Engineer: The target is a Spo0E family aspartyl-phosphate phosphatase from Bacillus.

Target sequence: MLMAKLNDLIENKKLKLVELVKKHGFSHTKVLHLSQEIDKLINKYMIIKKEPYNSRVQSEQIHKINKENNLII

Starting nanobody: QVQLQESGGGLVQPGGSLRLSCIASGRTSSIHMAGWFRQVPGKERTFVSGIRWNSGDTYYVNSVKGRFTISRDRAKNTVYLQMNSLKPEDTAVYYCAAGLYGSGTEYWGQGTQVTVSS

Predicted structure:
């Protein structure tokens, strides 16, 4: 469930990136910032996905990511 | 600075395929996103497809989803656009573009003509 919420956040930001690129091209500061934000989220998602044997650590990483992105209270 | 050179354009019948290539040279380690725009004479250049350089995630406008595939080879500093099921409305000059981290400057190729006509 928490990984699914992170994936939804990533996909929604990817849709926003397409709209910004359509309007501004690749080099606008909004495009650069959102692109970097997406890269960071994907890297965190992939790190968590690759560590299945430590469920407590994985759960804590997902919680931290969700809190940083305002996905949970 | 980055230089971009496109190739692979041409004349093709509706339903046909073309593969565009774009070779990047110069300070390519700073590329954050690269991709393709297209321009019909008398209209503004419009976004077609993009790829994030490090992650490889891809982006498409709706009108080309399922027909076009963007990819890149970081070792060759090359971006590709595989264009399948081409339609007359895909006729345009296709430009390769790259955006760099830490720069507000967008780099462009000189363009390659794609013409879809019977």
């Amino acid at each position: 469930m928490l990984m699914a919420k992170l994936n939804d956040l990533i996909e929604n930001k990817k849709l926003k990136l397409v709209e910004l690129v359509k309007k501004h091209g690749f080099s606008h500061t909004k495009v650069l910032h959102l692109s970097q934000e997406i890269d960071k989220l994907i890297n965190k998602y992939m790190i968590i996905k690759k560590e299945p044997y430590n469920s407590r650590v994985q759960s804590e990483q997902i919680h931290k990511i969700n809190k940083e992105n305002n996905l949970i209270i | 600075q980055v230089q971009l050179q496109e190739s692979g354009g041409g004349l093709v019948q509706p339903g046909g395929s073309l593969r565009l290539s774009c070779i990047a040279s110069g300070r390519t380690s700073s590329i954050h996103m690269a991709g393709w725009f297209r321009q019909v004479p008398g209209k503004e250049r419009t976004f077609v497809s993009g790829i994030r350089w490090n992650s490889g995630d891809t982006y498409y406008v709706n009108s080309v989803k399922g027909r076009f595939t963007i990819s890149r080879d970081r070792a060759k500093n090359t971006v590709y656009l595989q264009m399948n099921s081409l339609k007359p409305e895909d006729t345009a000059v296709y430009y390769c573009a790259a955006g760099l981290y830490g720069s507000g400057t967008e780099y462009w190729g000189q363009g390659t003509q794609v013409t879809v006509s019977s």

Analyst: All structures and binding outcomes here are computed predictions, not measurements.

Engineer: What does Y59->H do in the nanobody's CDR2?

Analyst: It is predicted to boost binding, and this mutant becomes the baseline. Histidine rests against target K14, L17 and V18 just as tyrosine does, while binder R52 gains contact with target S35. The smaller ring may let its neighbours settle better.

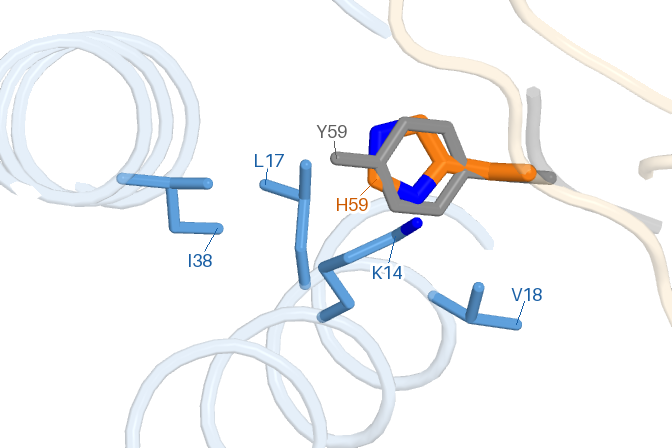
Y59->H beside target K14, L17, V18 and I38, with the old side chain gray, the new one orange and target residues blue. The close-ups each come from a single predicted structure, whose polar contacts are dashed; the text counts only contacts that most of the models share.

Engineer: And R52->H, also in CDR2?

Analyst: The modelled interaction gets much weaker. Histidine still touches target S35 and I38, but loses the hydrogen bond to S35 and trades the salt bridge with target D39 for a hydrogen bond. Binder M33 also leaves target V21. Arginine's charge and reach probably both matter.

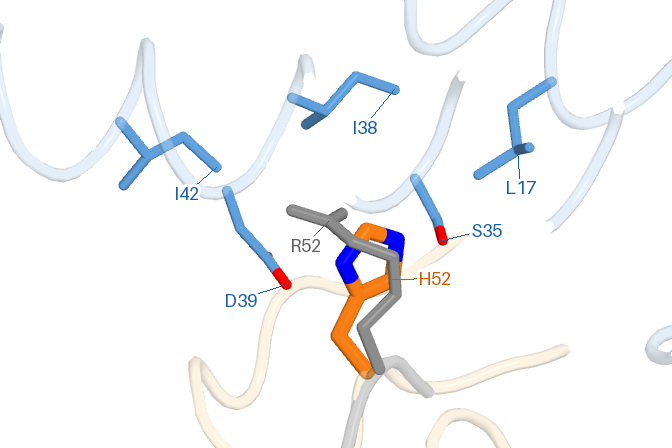
R52->H with target S35, I38 and D39.

Engineer: How does E106->L in CDR3 fare?

Analyst: It is expected to reduce affinity sharply. Glutamate lies against the target's G25–F26 loop, hydrogen-bonding to the F26 backbone and, through its own backbone, to target S27. Leucine touches target S27 and L32 but makes neither bond. Binder Y101 gains a bond to target D39, yet binder M33, S55 and T105 all lose contacts, suggesting a disturbance across the interface.

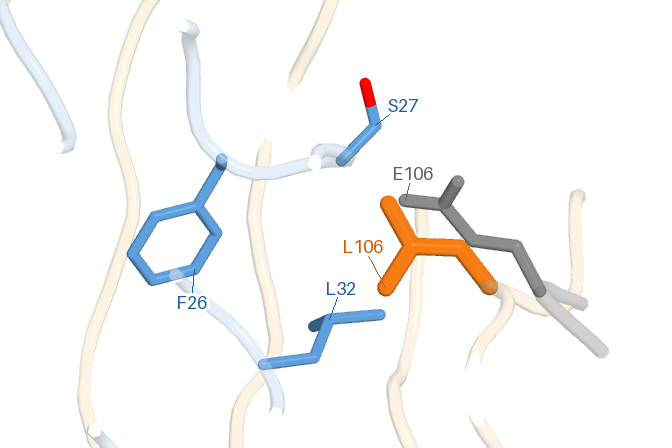
E106->L near target F26, S27 and L32, with the old binder overlaid on the new pose.

Engineer: What about E106->T?

Analyst: Predicted binding is about the same, so the baseline keeps glutamate. Threonine gives up the packing but hydrogen-bonds to target F26 and S27. Taken with leucine, this suggests that the position needs hydrogen bonding to the loop more than a negative charge.

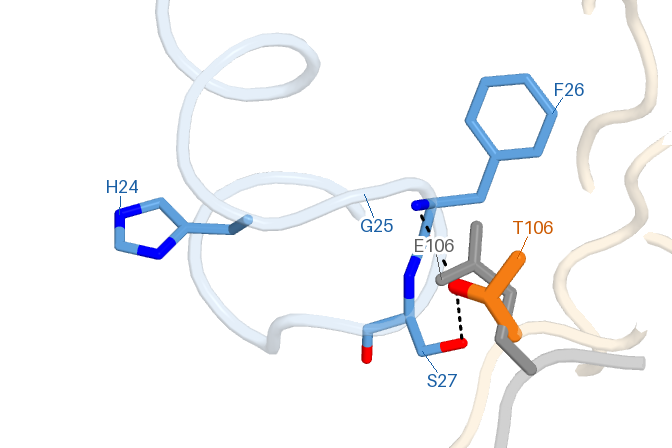
E106->T with target H24, G25, F26 and S27.

Engineer: What happens with Y101->V in CDR3?

Analyst: The modelled interaction hardly changes. Tyrosine sits against target L32, whereas valine only grazes L32 and Q36, so the ring's packing seems to contribute little.

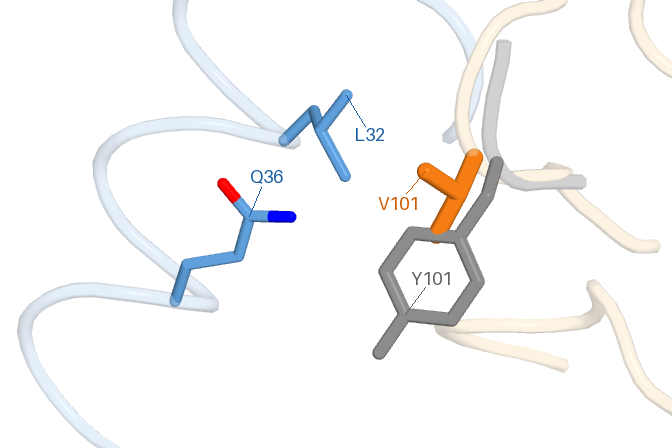
Y101->V beside target L32 and Q36.

Engineer: And S103->H in the same loop?

Analyst: Expected affinity stays level. Both side chains merely brush target S27, and the added ring finds no new partner.

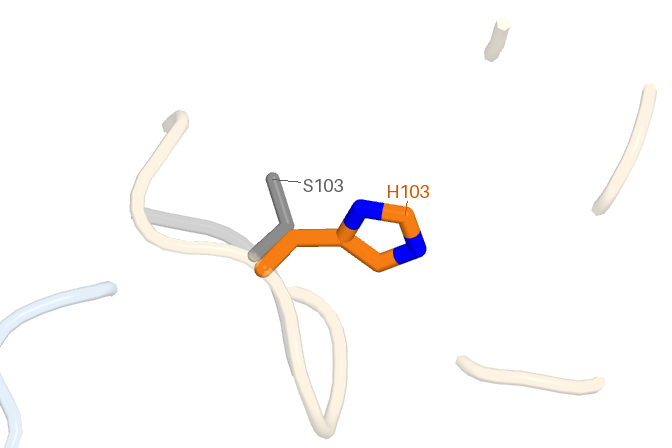
S103->H, with no target residue near enough to draw.

Engineer: What about H59->W + A97->Y, in CDR2 and CDR3?

Analyst: The pair is predicted to destabilize the complex severely, and the mutant has no reliable pose from which to read contacts. In the baseline, binder H59 meets target K14, L17 and V18, and binder A97 meets target F26. Larger rings could crowd either site, but neither substitution can be blamed individually.

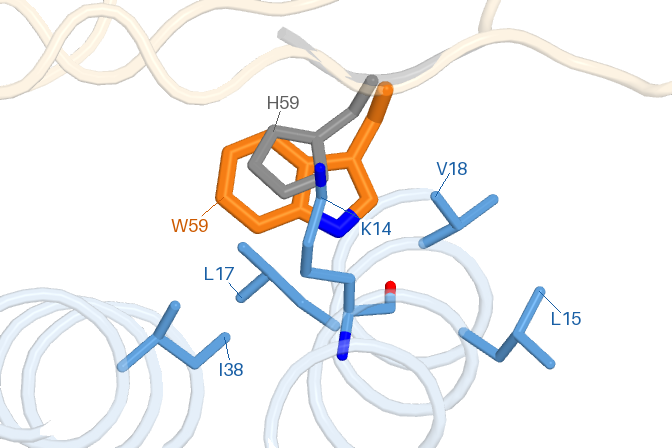
H59->W near target K14, L17 and V18, with the mutant overlaid on the earlier pose.

Engineer: How does S55->H in CDR2 compare?

Analyst: It leaves predicted binding essentially unchanged. Serine's hydrogen bond to target D39 gives way to packing against target D39 and I42 and a bond to N43. Binder R52 reaches target L17, but binder D57 loses its salt bridge with target K14. The gains and losses may cancel.

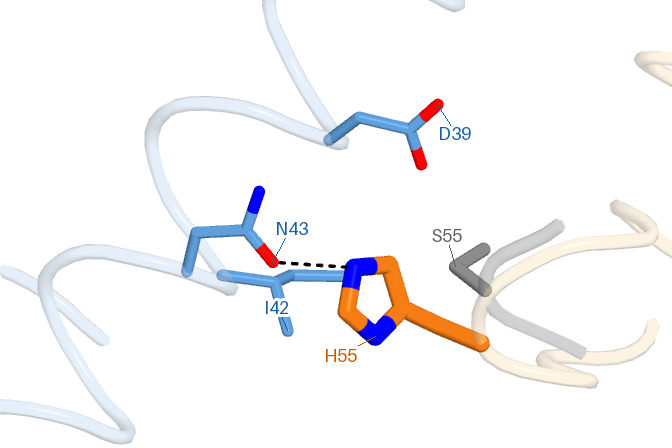
S55->H with target D39, I42 and N43.

Engineer: Back in CDR3, what does Y101->A do?

Analyst: This mutant is predicted to bind about as tightly as the baseline. Alanine scarcely reaches target L32, again suggesting that tyrosine's contact there is dispensable.

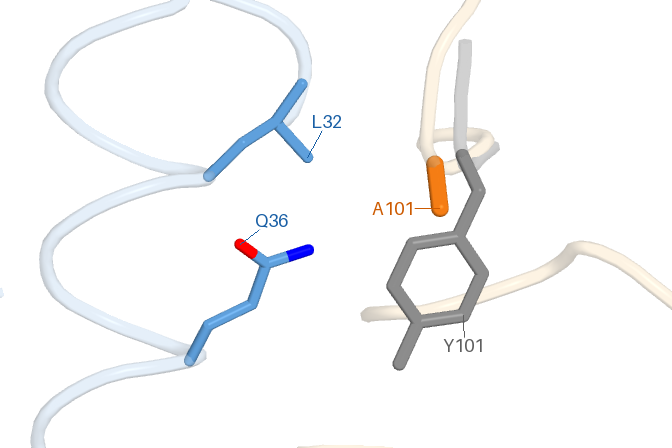
Y101->A beside target L32 and Q36.

Engineer: And R52->K in CDR2?

Analyst: That is predicted to diminish binding. Lysine keeps the salt bridge with target D39 and hydrogen-bonds to target S35, but no longer touches I38. Binder M33 and H59 lose target V21 and V18, respectively. Charge may explain why lysine costs less than histidine, while arginine's longer, flat-ended side chain seems to fit this helix best.

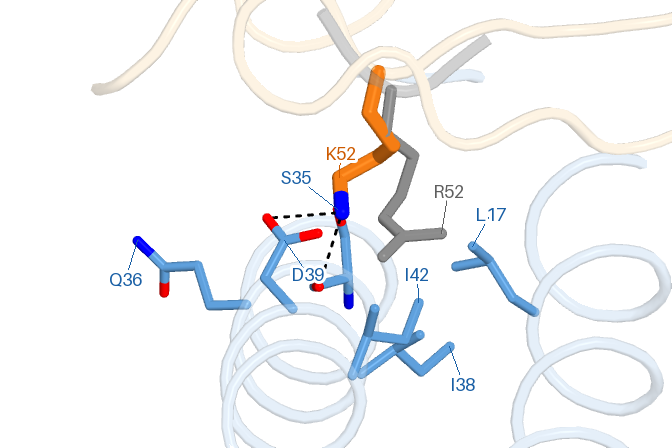
R52->K with target S35, I38 and D39.

Engineer: What comes of S55->F in that loop?

Analyst: The modelled interaction gets stronger, and F55 joins H59 in the baseline. Phenylalanine gives up serine's hydrogen bond and lies across target D39, I42 and N43. Binder H32, F37 and R52 gain contacts with target S35, G25 and L17, respectively, although binder D57 loses its salt bridge. Histidine covers a similar patch without benefit, so a more hydrophobic ring beside I42 may be what helps.

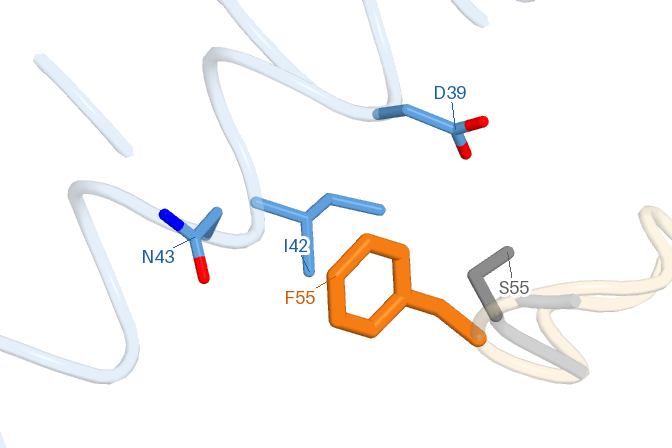
S55->F with target D39, I42 and N43.

Engineer: What about G102->K in CDR3?

Analyst: The mutant is predicted to bind more weakly. Neither residue touches the target consistently, so contacts don't explain this. Glycine may permit a loop shape that lysine disfavors.

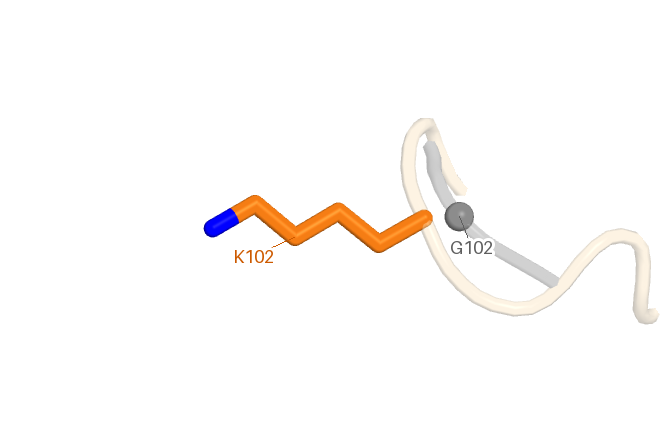
G102->K, with no target residue near enough to draw.

Engineer: And next door, Y101->Q?

Analyst: No real change in affinity is expected. In this baseline, tyrosine touches target Q36 and hydrogen-bonds to target D39. Glutamine only skims target L32, and binder H32 loses its packing against target S35. As with valine and alanine, the position appears tolerant. Tyrosine stays.

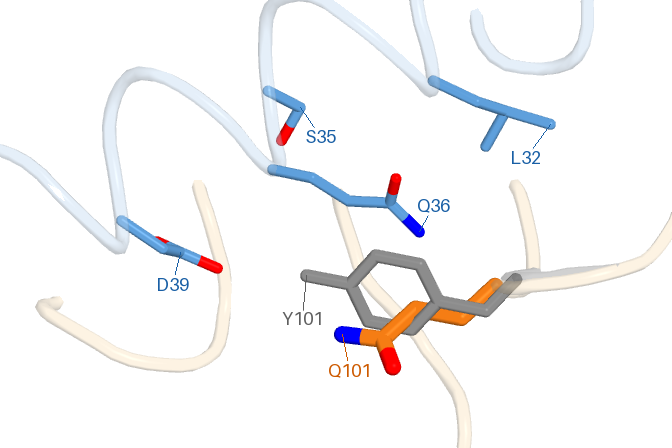
Y101->Q near target L32, S35, Q36 and D39.

Engineer: In CDR1, how does H32->M + M33->D fare?

Analyst: Together they are expected to reduce affinity. Binder M32 touches target L32, S35 and Q36 but lacks histidine's hydrogen bonds to S35 and the F26 backbone. Binder D33 keeps target F26 and bonds to S35, but loses methionine's contacts with L17 and V21. Binder D57 regains its salt bridge, while binder F47, T105 and E106 lose contacts with the target loop. The missing bonds or a charge in a hydrophobic patch could be responsible; this mutant cannot separate them.

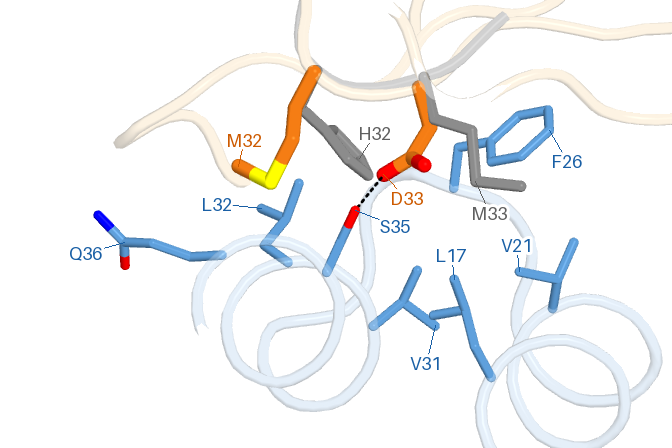
H32->M + M33->D with target L17, V21, F26, L32 and S35.

Engineer: What does N54->F do in CDR2?

Analyst: The modelled interaction gets weaker. Asparagine's hydrogen bond to target D39 disappears, and phenylalanine instead meets target Q61 and I65, outside the main site. Binder Y101 swaps packing against target Q36 for N69, and binder H32 stops packing against target S35. The new contacts apparently fail to repay those losses.

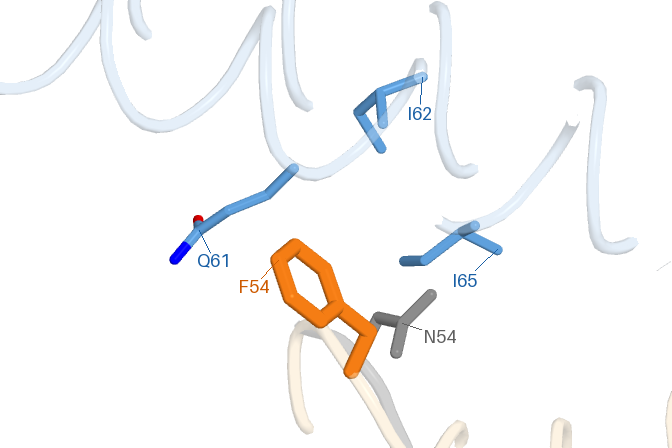
N54->F near target Q61, I62 and I65, with the old binder overlaid on the new pose.

Engineer: And N54->S + T105->H, in CDR2 and CDR3?

Analyst: The pair is predicted to stabilize the complex, and both enter the baseline. Serine preserves the hydrogen bond to target D39, and histidine's backbone bonds to target S27 as threonine's does. Binder R52 gains a hydrogen bond to target S35, while binder H32 loses packing there. These contacts don't clearly explain the gain, and neither substitution can take sole credit.

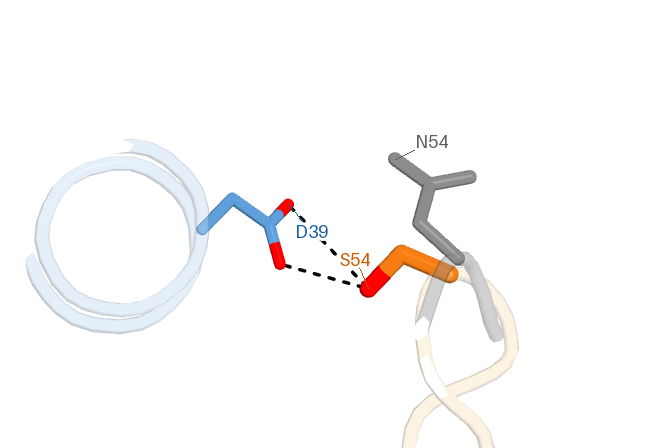
N54->S beside target D39.

Engineer: Which design is best overall?

Analyst: The one carrying N54->S + S55->F + Y59->H + T105->H. It is predicted to bind much more tightly than the starting nanobody, with a confidently modelled interface.

Final sequence: QVQLQESGGGLVQPGGSLRLSCIASGRTSSIHMAGWFRQVPGKERTFVSGIRWSFGDTHYVNSVKGRFTISRDRAKNTVYLQMNSLKPEDTAVYYCAAGLYGSGHEYWGQGTQVTVSS

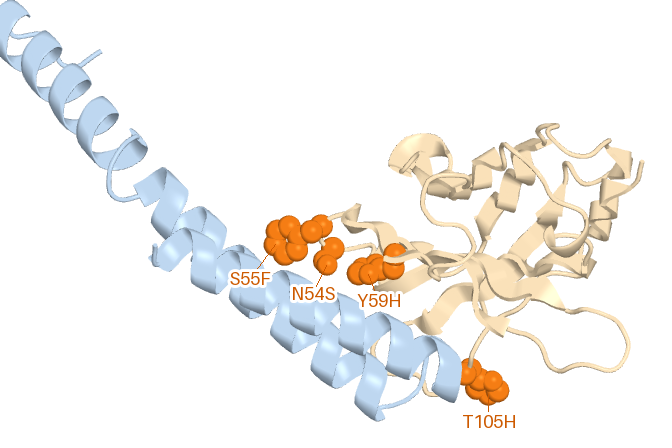
The final complex, with the target pale blue, the binder pale orange and side chains that differ from the start as orange spheres.

Engineer: What does this target want from a binder?

Analyst: Along the target helix from S35 to N43, the predictions favor arginine at binder position 52, pairing with D39 while touching I38. They also favor a small hydrogen-bonding residue at 54 and a hydrophobic ring at 55.

The target's G25–S27 loop favors hydrogen-bonding partners: glutamate or threonine at binder 106, the backbone at 105, and probably H32. Binder M33, F37, F47 and A97 surround target F26 with nonpolar groups, although none is varied alone. Against target K14 and V18, histidine is preferred to tyrosine at binder 59. Binder positions 101 and 103 tolerate the substitutions tried.

The predictions argue against histidine or lysine at binder 52, leucine at 106, phenylalanine at 54 and lysine at 102. They also disfavor enlarging 59 and 97 together, or pairing methionine at 32 with aspartate at 33.